# Minibinder edits against a Kocuria DUF2171 domain-containing protein

Target, a DUF2171 domain-containing protein from Kocuria (possibly one domain of it): MSGYTPGERREHHRTLHTAREVTADHTGHLVSVATTDRTSRGFLQAVATDGDFVRLDLQVRDGRVLPVWVQQDTAVLVHRTRQQDNRKDRT

Starting design, a 91-residue minibinder: EDDFDLFEELLFRYTRAFNYVKSYLSEEDKKEIMSYFFRKVKNSDDEREGAKLVFAFFKNLLKKVPNNPEALKYVRRKLGEFLRIVRRRLR

The site lay largely on the target's strands, where Leu16, Val33, Ala34, Ala75 and Leu77 offered nonpolar surface among charged residues such as Arg14, Arg41 and Asp73. The binder met it with its first two helices and N-terminal loop. All structures and outcomes here were computed by a model, and none was measured.

Each mutant was made from and compared with the best binder so far, called the working design.

## p.Asp2Trp/p.Glu47Asn

Neither Asp2, in the binder's N-terminal loop, nor Glu47, in helix 3, touched the target consistently. Predicted binding stayed about the same, so the starting design remained the working design. Trp2 lay against target Leu30, Arg41, Phe43 and Arg61, while Asn47 stayed clear. Binder Leu11 lost target Leu77, perhaps offsetting any gain.

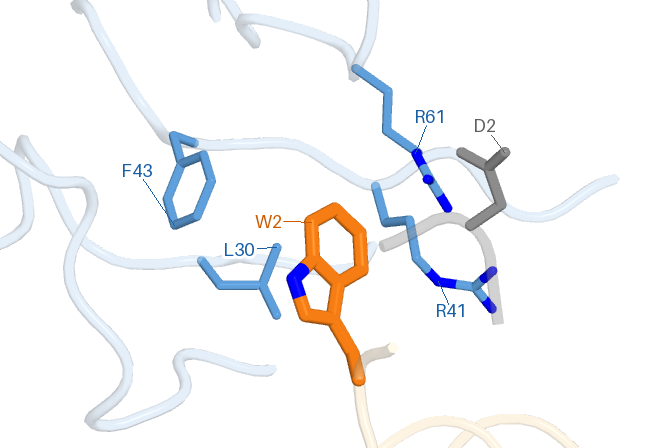
p.Asp2Trp beside target Leu30, Arg41, Phe43 and Arg61, with the old side chain gray, the new one orange and target residues blue. In every panel, a dashed line is a polar contact in that particular model; the description keeps to bonds found in a majority of the models.

## p.Val41Gly/p.Asp45Glu

Binder Val41, in helix 2, rested on target Leu16, and loop residue Asp45 grazed target Arg9, Arg10 and His12. The pair left predicted binding essentially unchanged. Gly41 hardly reached Leu16, but the longer Glu45 met target His12 and His13, hydrogen-bonding to the latter's backbone. The binder shifted, its Phe12 trading target Ser32, Val33 and Leu77 for Arg38, so gains and losses may have cancelled.

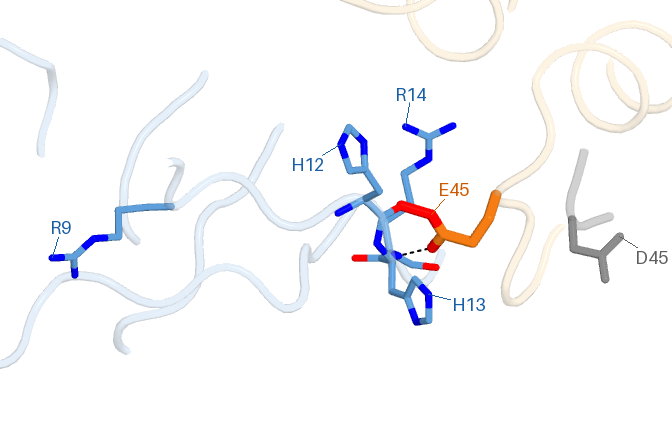
p.Asp45Glu with target Arg9, His12, His13 and Arg14.

## p.Met34Ser

Met34, in binder helix 2, leaned on target Asp73. Serine made no clear difference to predicted binding. The mutant could not be placed reliably, however, so this was only weak evidence that the long side chain was dispensable.

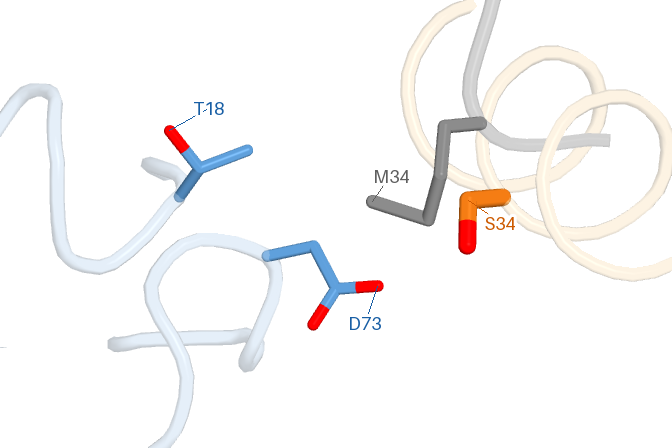
p.Met34Ser near target Thr18 and Asp73.

## p.Val41Trp

This edit enlarged the binder side chain resting on target Leu16. Predicted binding held level. Trp41 still covered Leu16 and found no other partner. Since glycine had also been tolerated, albeit with a second edit, size seemed to matter little here.

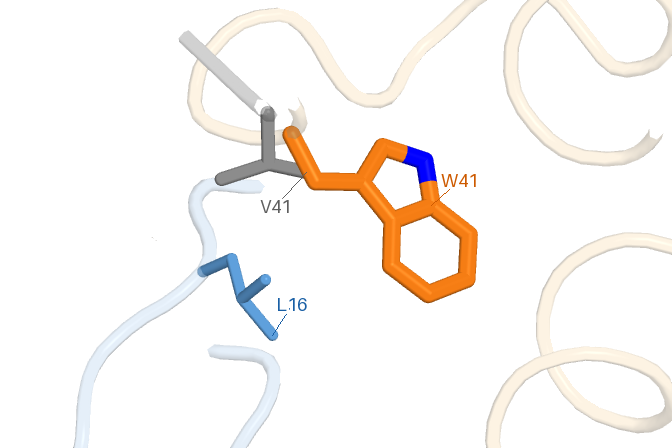
p.Val41Trp next to target Leu16.

## p.Leu11Lys/p.Asp45Tyr

Leu11, in binder helix 1, sat on target Leu77, while Asp45 skimmed target Arg9, Arg10 and His12. The mutant was predicted to weaken binding, and its position on the target was uncertain. Putting lysine's charge against a leucine was a plausible cost, though Tyr45 may have contributed.

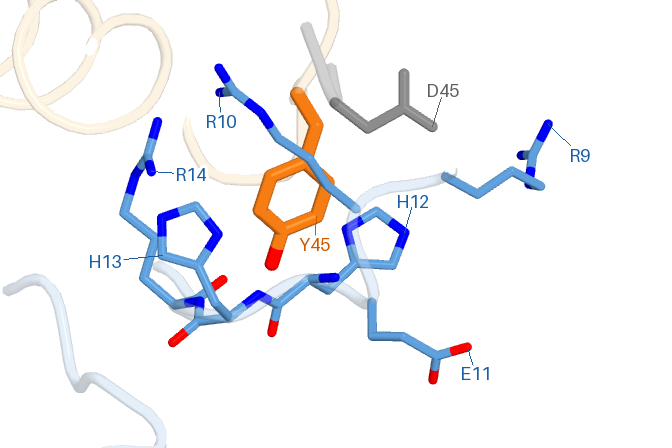
p.Asp45Tyr overlaid on the earlier pose, beside target Arg9 through Arg14.

## p.Gly50Val

Gly50, in binder helix 3, had no lasting contact with the target. Valine was predicted to strengthen binding, and the mutant became the working design. Val50 also stayed off the target, but other binder residues adjusted. Phe7 replaced Phe12 on target Leu77, Phe38 replaced Phe37 on target Ala75, and Lys42 formed a backbone-to-backbone hydrogen bond with target Leu16. Replacing a flexible glycine may have firmed up the binder's fold.

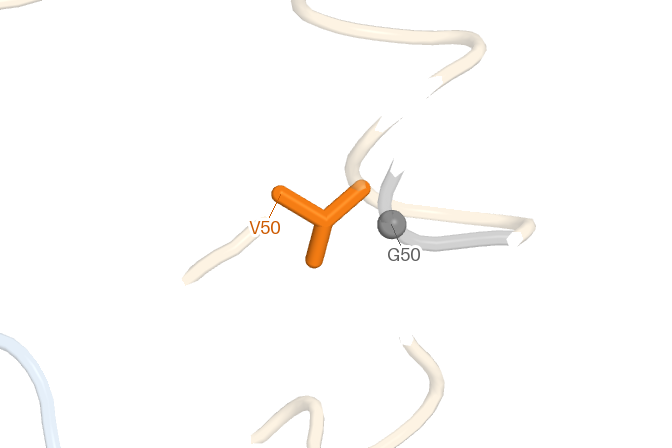
p.Gly50Val, with no target residue near enough to draw.

## p.Asp2Ser

Binder Asp2 still had no regular partner on the target. With serine, predicted binding was much as before. Ser2 found no partner either, suggesting that the acidic side chain had contributed little.

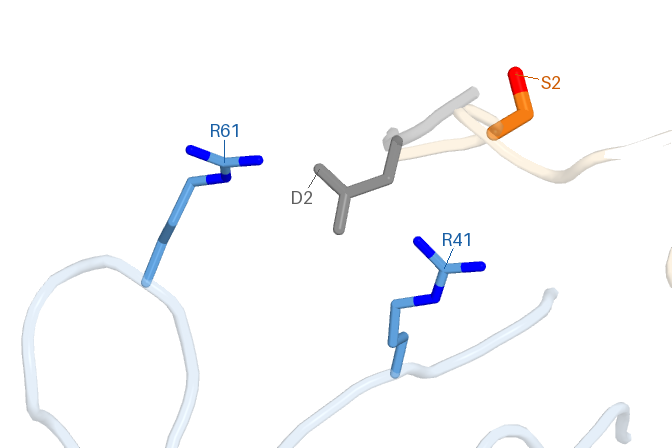
p.Asp2Ser with target Arg41 and Arg61.

## p.Arg16His/p.Lys42Leu

Arg16, in binder helix 1, brushed target Thr35, Thr36, Arg38 and Thr39. Lys42, in helix 2, hydrogen-bonded to the backbone of target Leu16 and formed a salt bridge with Glu21. Together the edits were predicted to weaken binding, and no dependable pose emerged. Leucine can make neither side-chain interaction, which made it the likelier cause, but His16 was not tested alone.

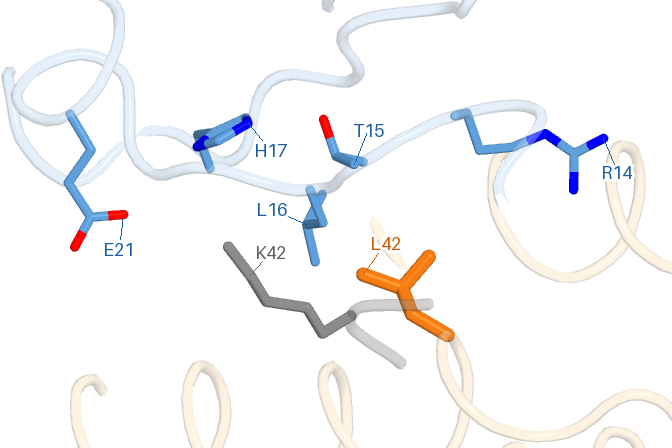
p.Lys42Leu among target Arg14, Thr15, Leu16, His17 and Glu21.

## p.Glu8Ser/p.Lys22His

Both edits fell in binder helix 1. Glu8 hydrogen-bonded to target Ser32 and His79, paired with Arg41 and lay against Leu77. Lys22 hydrogen-bonded to target Gln71 and paired with Asp73. Predicted binding weakened sharply, and the binder could not be placed with confidence. The shorter, largely uncharged replacements probably gave up salt bridges near both ends of the helix, although the cost of each was unknown.

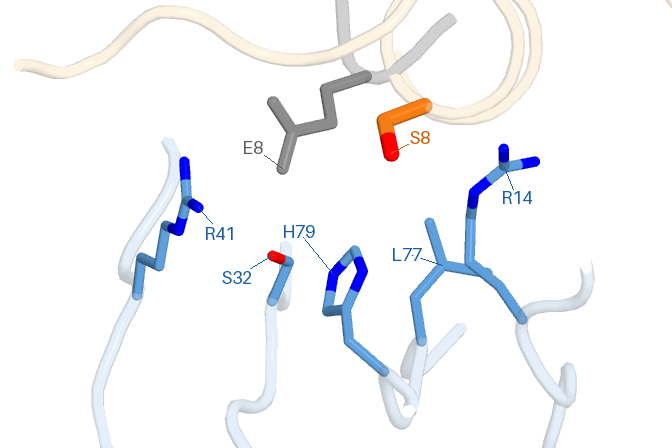
p.Glu8Ser amid target Arg14, Ser32, Arg41, Leu77 and His79.

## p.Asn19Gln/p.Lys42Arg

Asn19, in binder helix 1, only just reached target Gln71, while Lys42 held the target's Leu16 backbone and Glu21. This mutant was predicted to strengthen binding, and both edits entered the working design. Gln19 lightly touched target Thr36 and Thr74, Arg42 kept the lysine's interactions, and binder Asn43 gained a hydrogen bond to target Thr15. Arginine's broad charged group may have bridged its partners better, but neither edit could be credited alone.

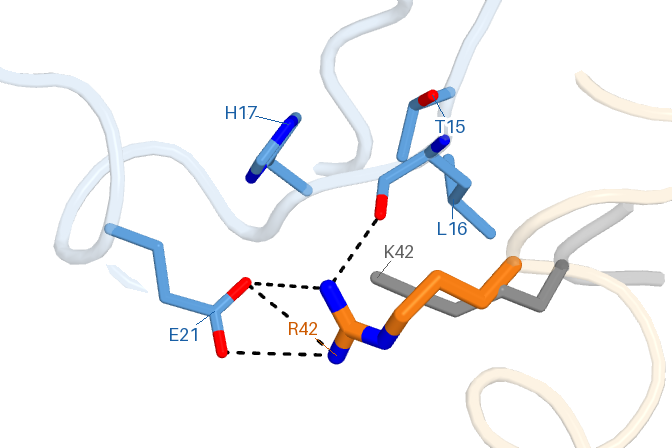
p.Lys42Arg with target Thr15, Leu16, His17 and Glu21.

## p.Leu11Trp/p.Thr15Lys

One turn apart in binder helix 1, Leu11 contacted target Leu77 and Thr15 contacted target Ala75. The result was a large predicted loss of binding, with no trustworthy pose. A bulky ring and a long charged chain may have been too much for this close, nonpolar patch.

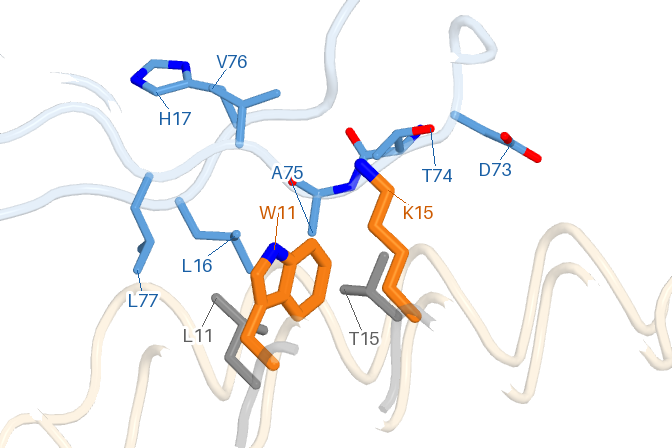
p.Leu11Trp/p.Thr15Lys overlaid on the earlier pose, near target Leu16, His17 and Asp73 through Leu77.

## p.Thr15Met

Here binder Thr15, on target Ala75, was changed alone. Methionine was predicted to weaken binding. Met15 kept Ala75 and binder Phe37 gained target Leu16, but binder Met34 and Asn43 lost target Asp73 and Thr15, respectively. Because an uncharged replacement also fared worse, the position probably had little room for length.

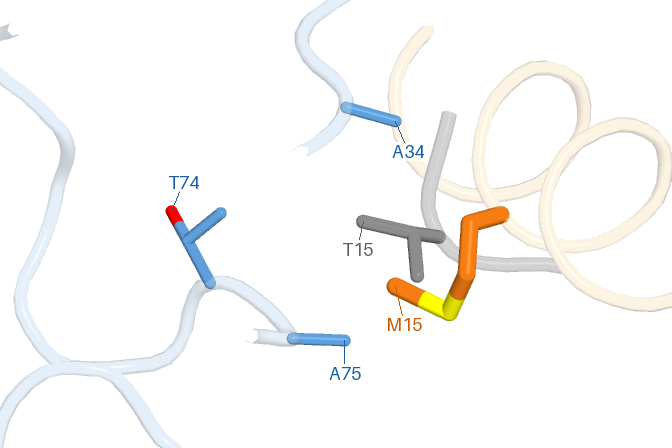
p.Thr15Met beside target Ala34, Thr74 and Ala75.

## p.Asp3Thr/p.Phe38Thr

Binder loop residue Asp3 made only glancing contact with target Arg41 and Arg61, whereas Phe38, in helix 2, spanned target Leu16, His17, Thr18 and Ala75. Binding was predicted to be much weaker, and the pose became unreliable. Threonine could hardly cover the same surface as the ring, so position 38 was the stronger suspect.

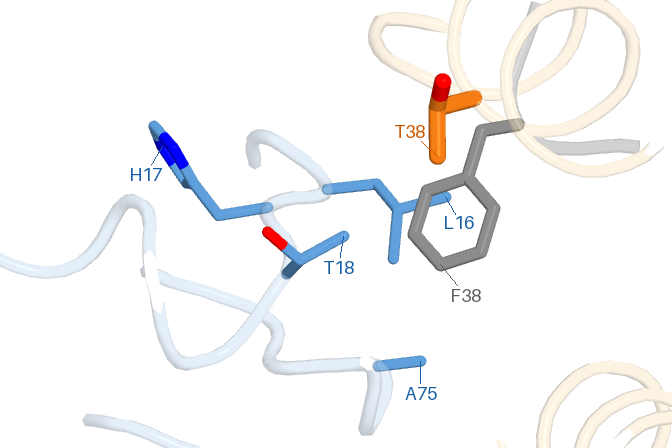
p.Phe38Thr facing target Leu16, His17, Thr18 and Ala75.

## p.Phe12Tyr/p.Arg42Met

Phe12, in binder helix 1, nestled against target Ser32, Val33, Ala34 and Thr39. Arg42 engaged the target's Leu16 backbone and Glu21. The pair was predicted to weaken binding greatly, leaving no well-defined pose. Tyrosine's hydroxyl may have fitted poorly, and methionine, like leucine before it, could not form the salt bridge. Either change might have been responsible.

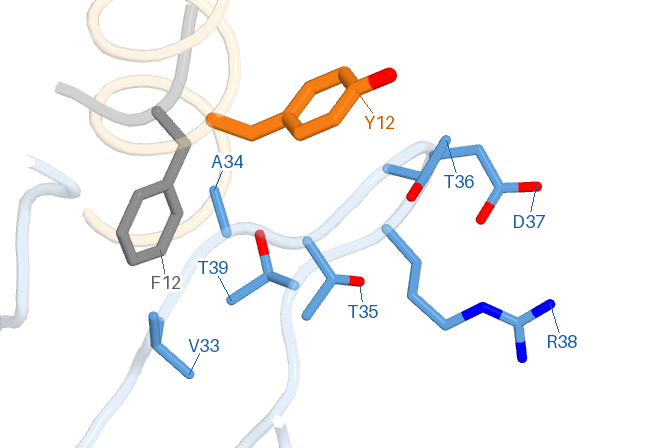
p.Phe12Tyr alongside target Val33 through Thr39.

## p.Ser44Ala/p.Leu53Val

Neither binder Ser44, in the loop after helix 2, nor Leu53, in helix 3, made sustained contact with the target. The mutant was predicted to strengthen binding greatly, and both edits were carried forward. The new residues also stayed clear of the target. Binder Glu8 settled against target Ser32, and Gln19 hydrogen-bonded to target Asp73. Meanwhile, binder Arg42 lost its backbone-to-backbone bond with target Leu16, and Asn43 and Asp45 lost hydrogen bonds to target Thr15 and His13. These contacts did not explain so large a gain, which may have come from within the binder's fold.

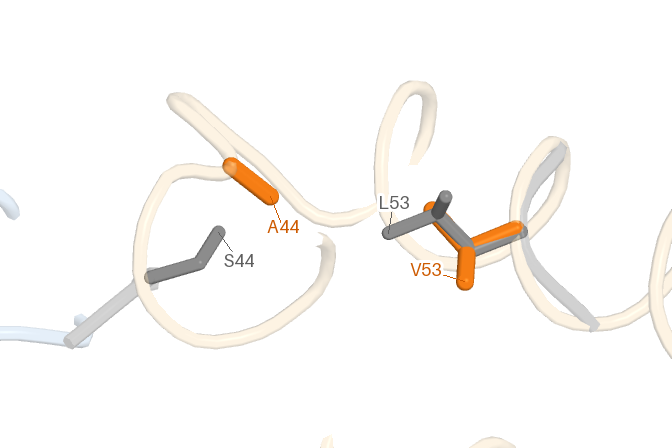
p.Ser44Ala/p.Leu53Val, with no target residue within drawing range.

## p.Phe4Glu

Phe4, in the binder's N-terminal loop, lay across target Thr39, Ser40 and Arg41. Glutamate alone caused a steep drop in predicted binding. Glu4 made no stable contact despite the nearby arginine, and the binder moved. Its Phe12, Thr15 and Gln19 picked up target Asp37, Thr35 and Thr36, respectively, while Phe12 left target Ser32 and Val33 and Glu8 lost target His79. The ring had apparently anchored this end of the interface.

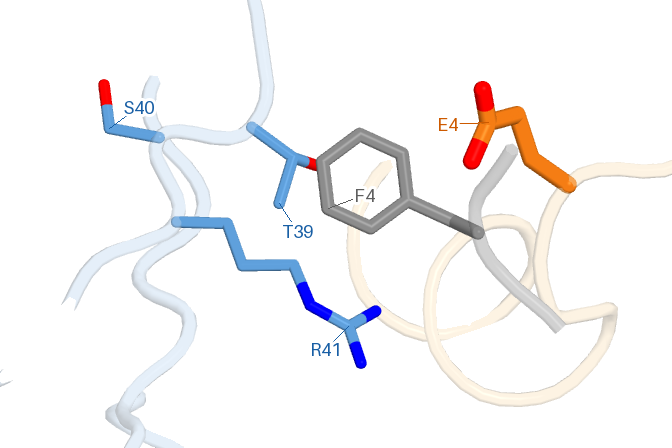
p.Phe4Glu by target Thr39, Ser40 and Arg41.

## p.Phe7Glu/p.Lys31Glu

Phe7, in binder helix 1, rested on target Arg14 and Leu77, while Lys31, in helix 2, had no consistent partner. The mutant was predicted to weaken binding. Glu7 formed salt bridges with target Arg10 and Arg14, and Glu31 stayed unengaged. Exposed charge pairs may have been worth less than the ring's packing, though an effect of Glu31 could not be excluded.

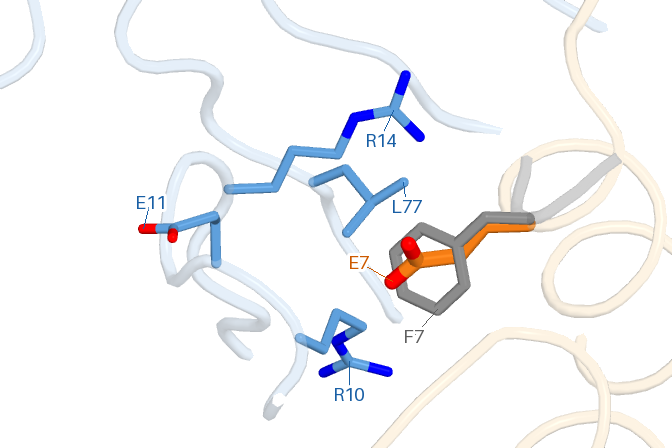
p.Phe7Glu with target Arg10, Glu11, Arg14 and Leu77.

## p.Phe4Glu/p.Tyr74Ile

Binder Phe4, on target Thr39, Ser40 and Arg41, was replaced together with Tyr74, a helix 4 residue outside the interface. Predicted binding fell heavily. Neither new residue held the target, and the binder slid, its Phe12 leaving target Ser32, Val33 and Thr39 for Arg38. The resemblance to p.Phe4Glu alone suggested that losing that ring was explanation enough.

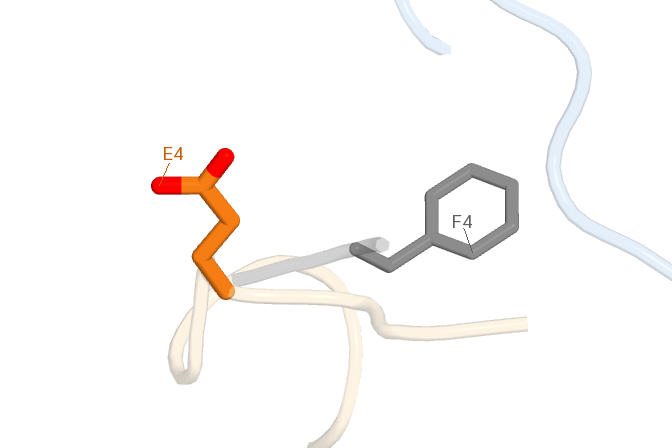
p.Phe4Glu in the double mutant, with no target residue close enough to show.

## The final design

The best design carried p.Asn19Gln/p.Lys42Arg/p.Ser44Ala/p.Gly50Val/p.Leu53Val. It was predicted to bind far more strongly than the starting design, with a confidently modelled interface.

Final sequence: EDDFDLFEELLFRYTRAFQYVKSYLSEEDKKEIMSYFFRKVRNADDEREVAKVVFAFFKNLLKKVPNNPEALKYVRRKLGEFLRIVRRRLR

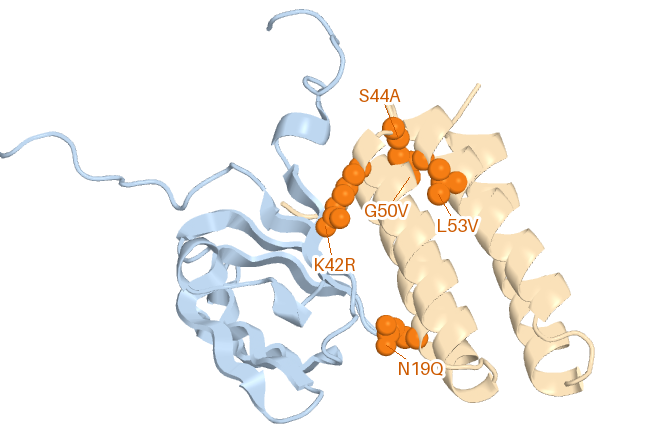
The final complex, with the target pale blue, the binder pale orange and side chains that differ from the start as orange spheres.

## What the target wants from a binder

The predictions favored aromatic cover, most clearly binder Phe4 on target Thr39, Ser40 and Arg41. Paired edits also supported phenylalanine at binder position 7 on target Arg14 and Leu77, at 12 on target Ser32 to Ala34, and at 38 on target Leu16 to Thr18. Between these, the target's Ala34, Ala75 and Leu77 surface appeared to suit a moderate aliphatic residue, Leu11, and a short one, Thr15.

Around that core, the predictions favored long, complementary charges, again judging from paired edits: binder Glu8 toward target Arg41, Ser32 and His79, Lys22 toward target Asp73 and Gln71, and Arg42 toward target Glu21 and the Leu16 backbone. Binder positions 2 and 41 were tolerant. Edits away from the interface, Val50 alone and Ala44 with Val53, also improved predicted binding.

The modelled results argued against swapping the binder's rings for acids merely because arginines were near, adding bulk or charge at positions 11 and 15, and removing the charges at 8, 22 and 42.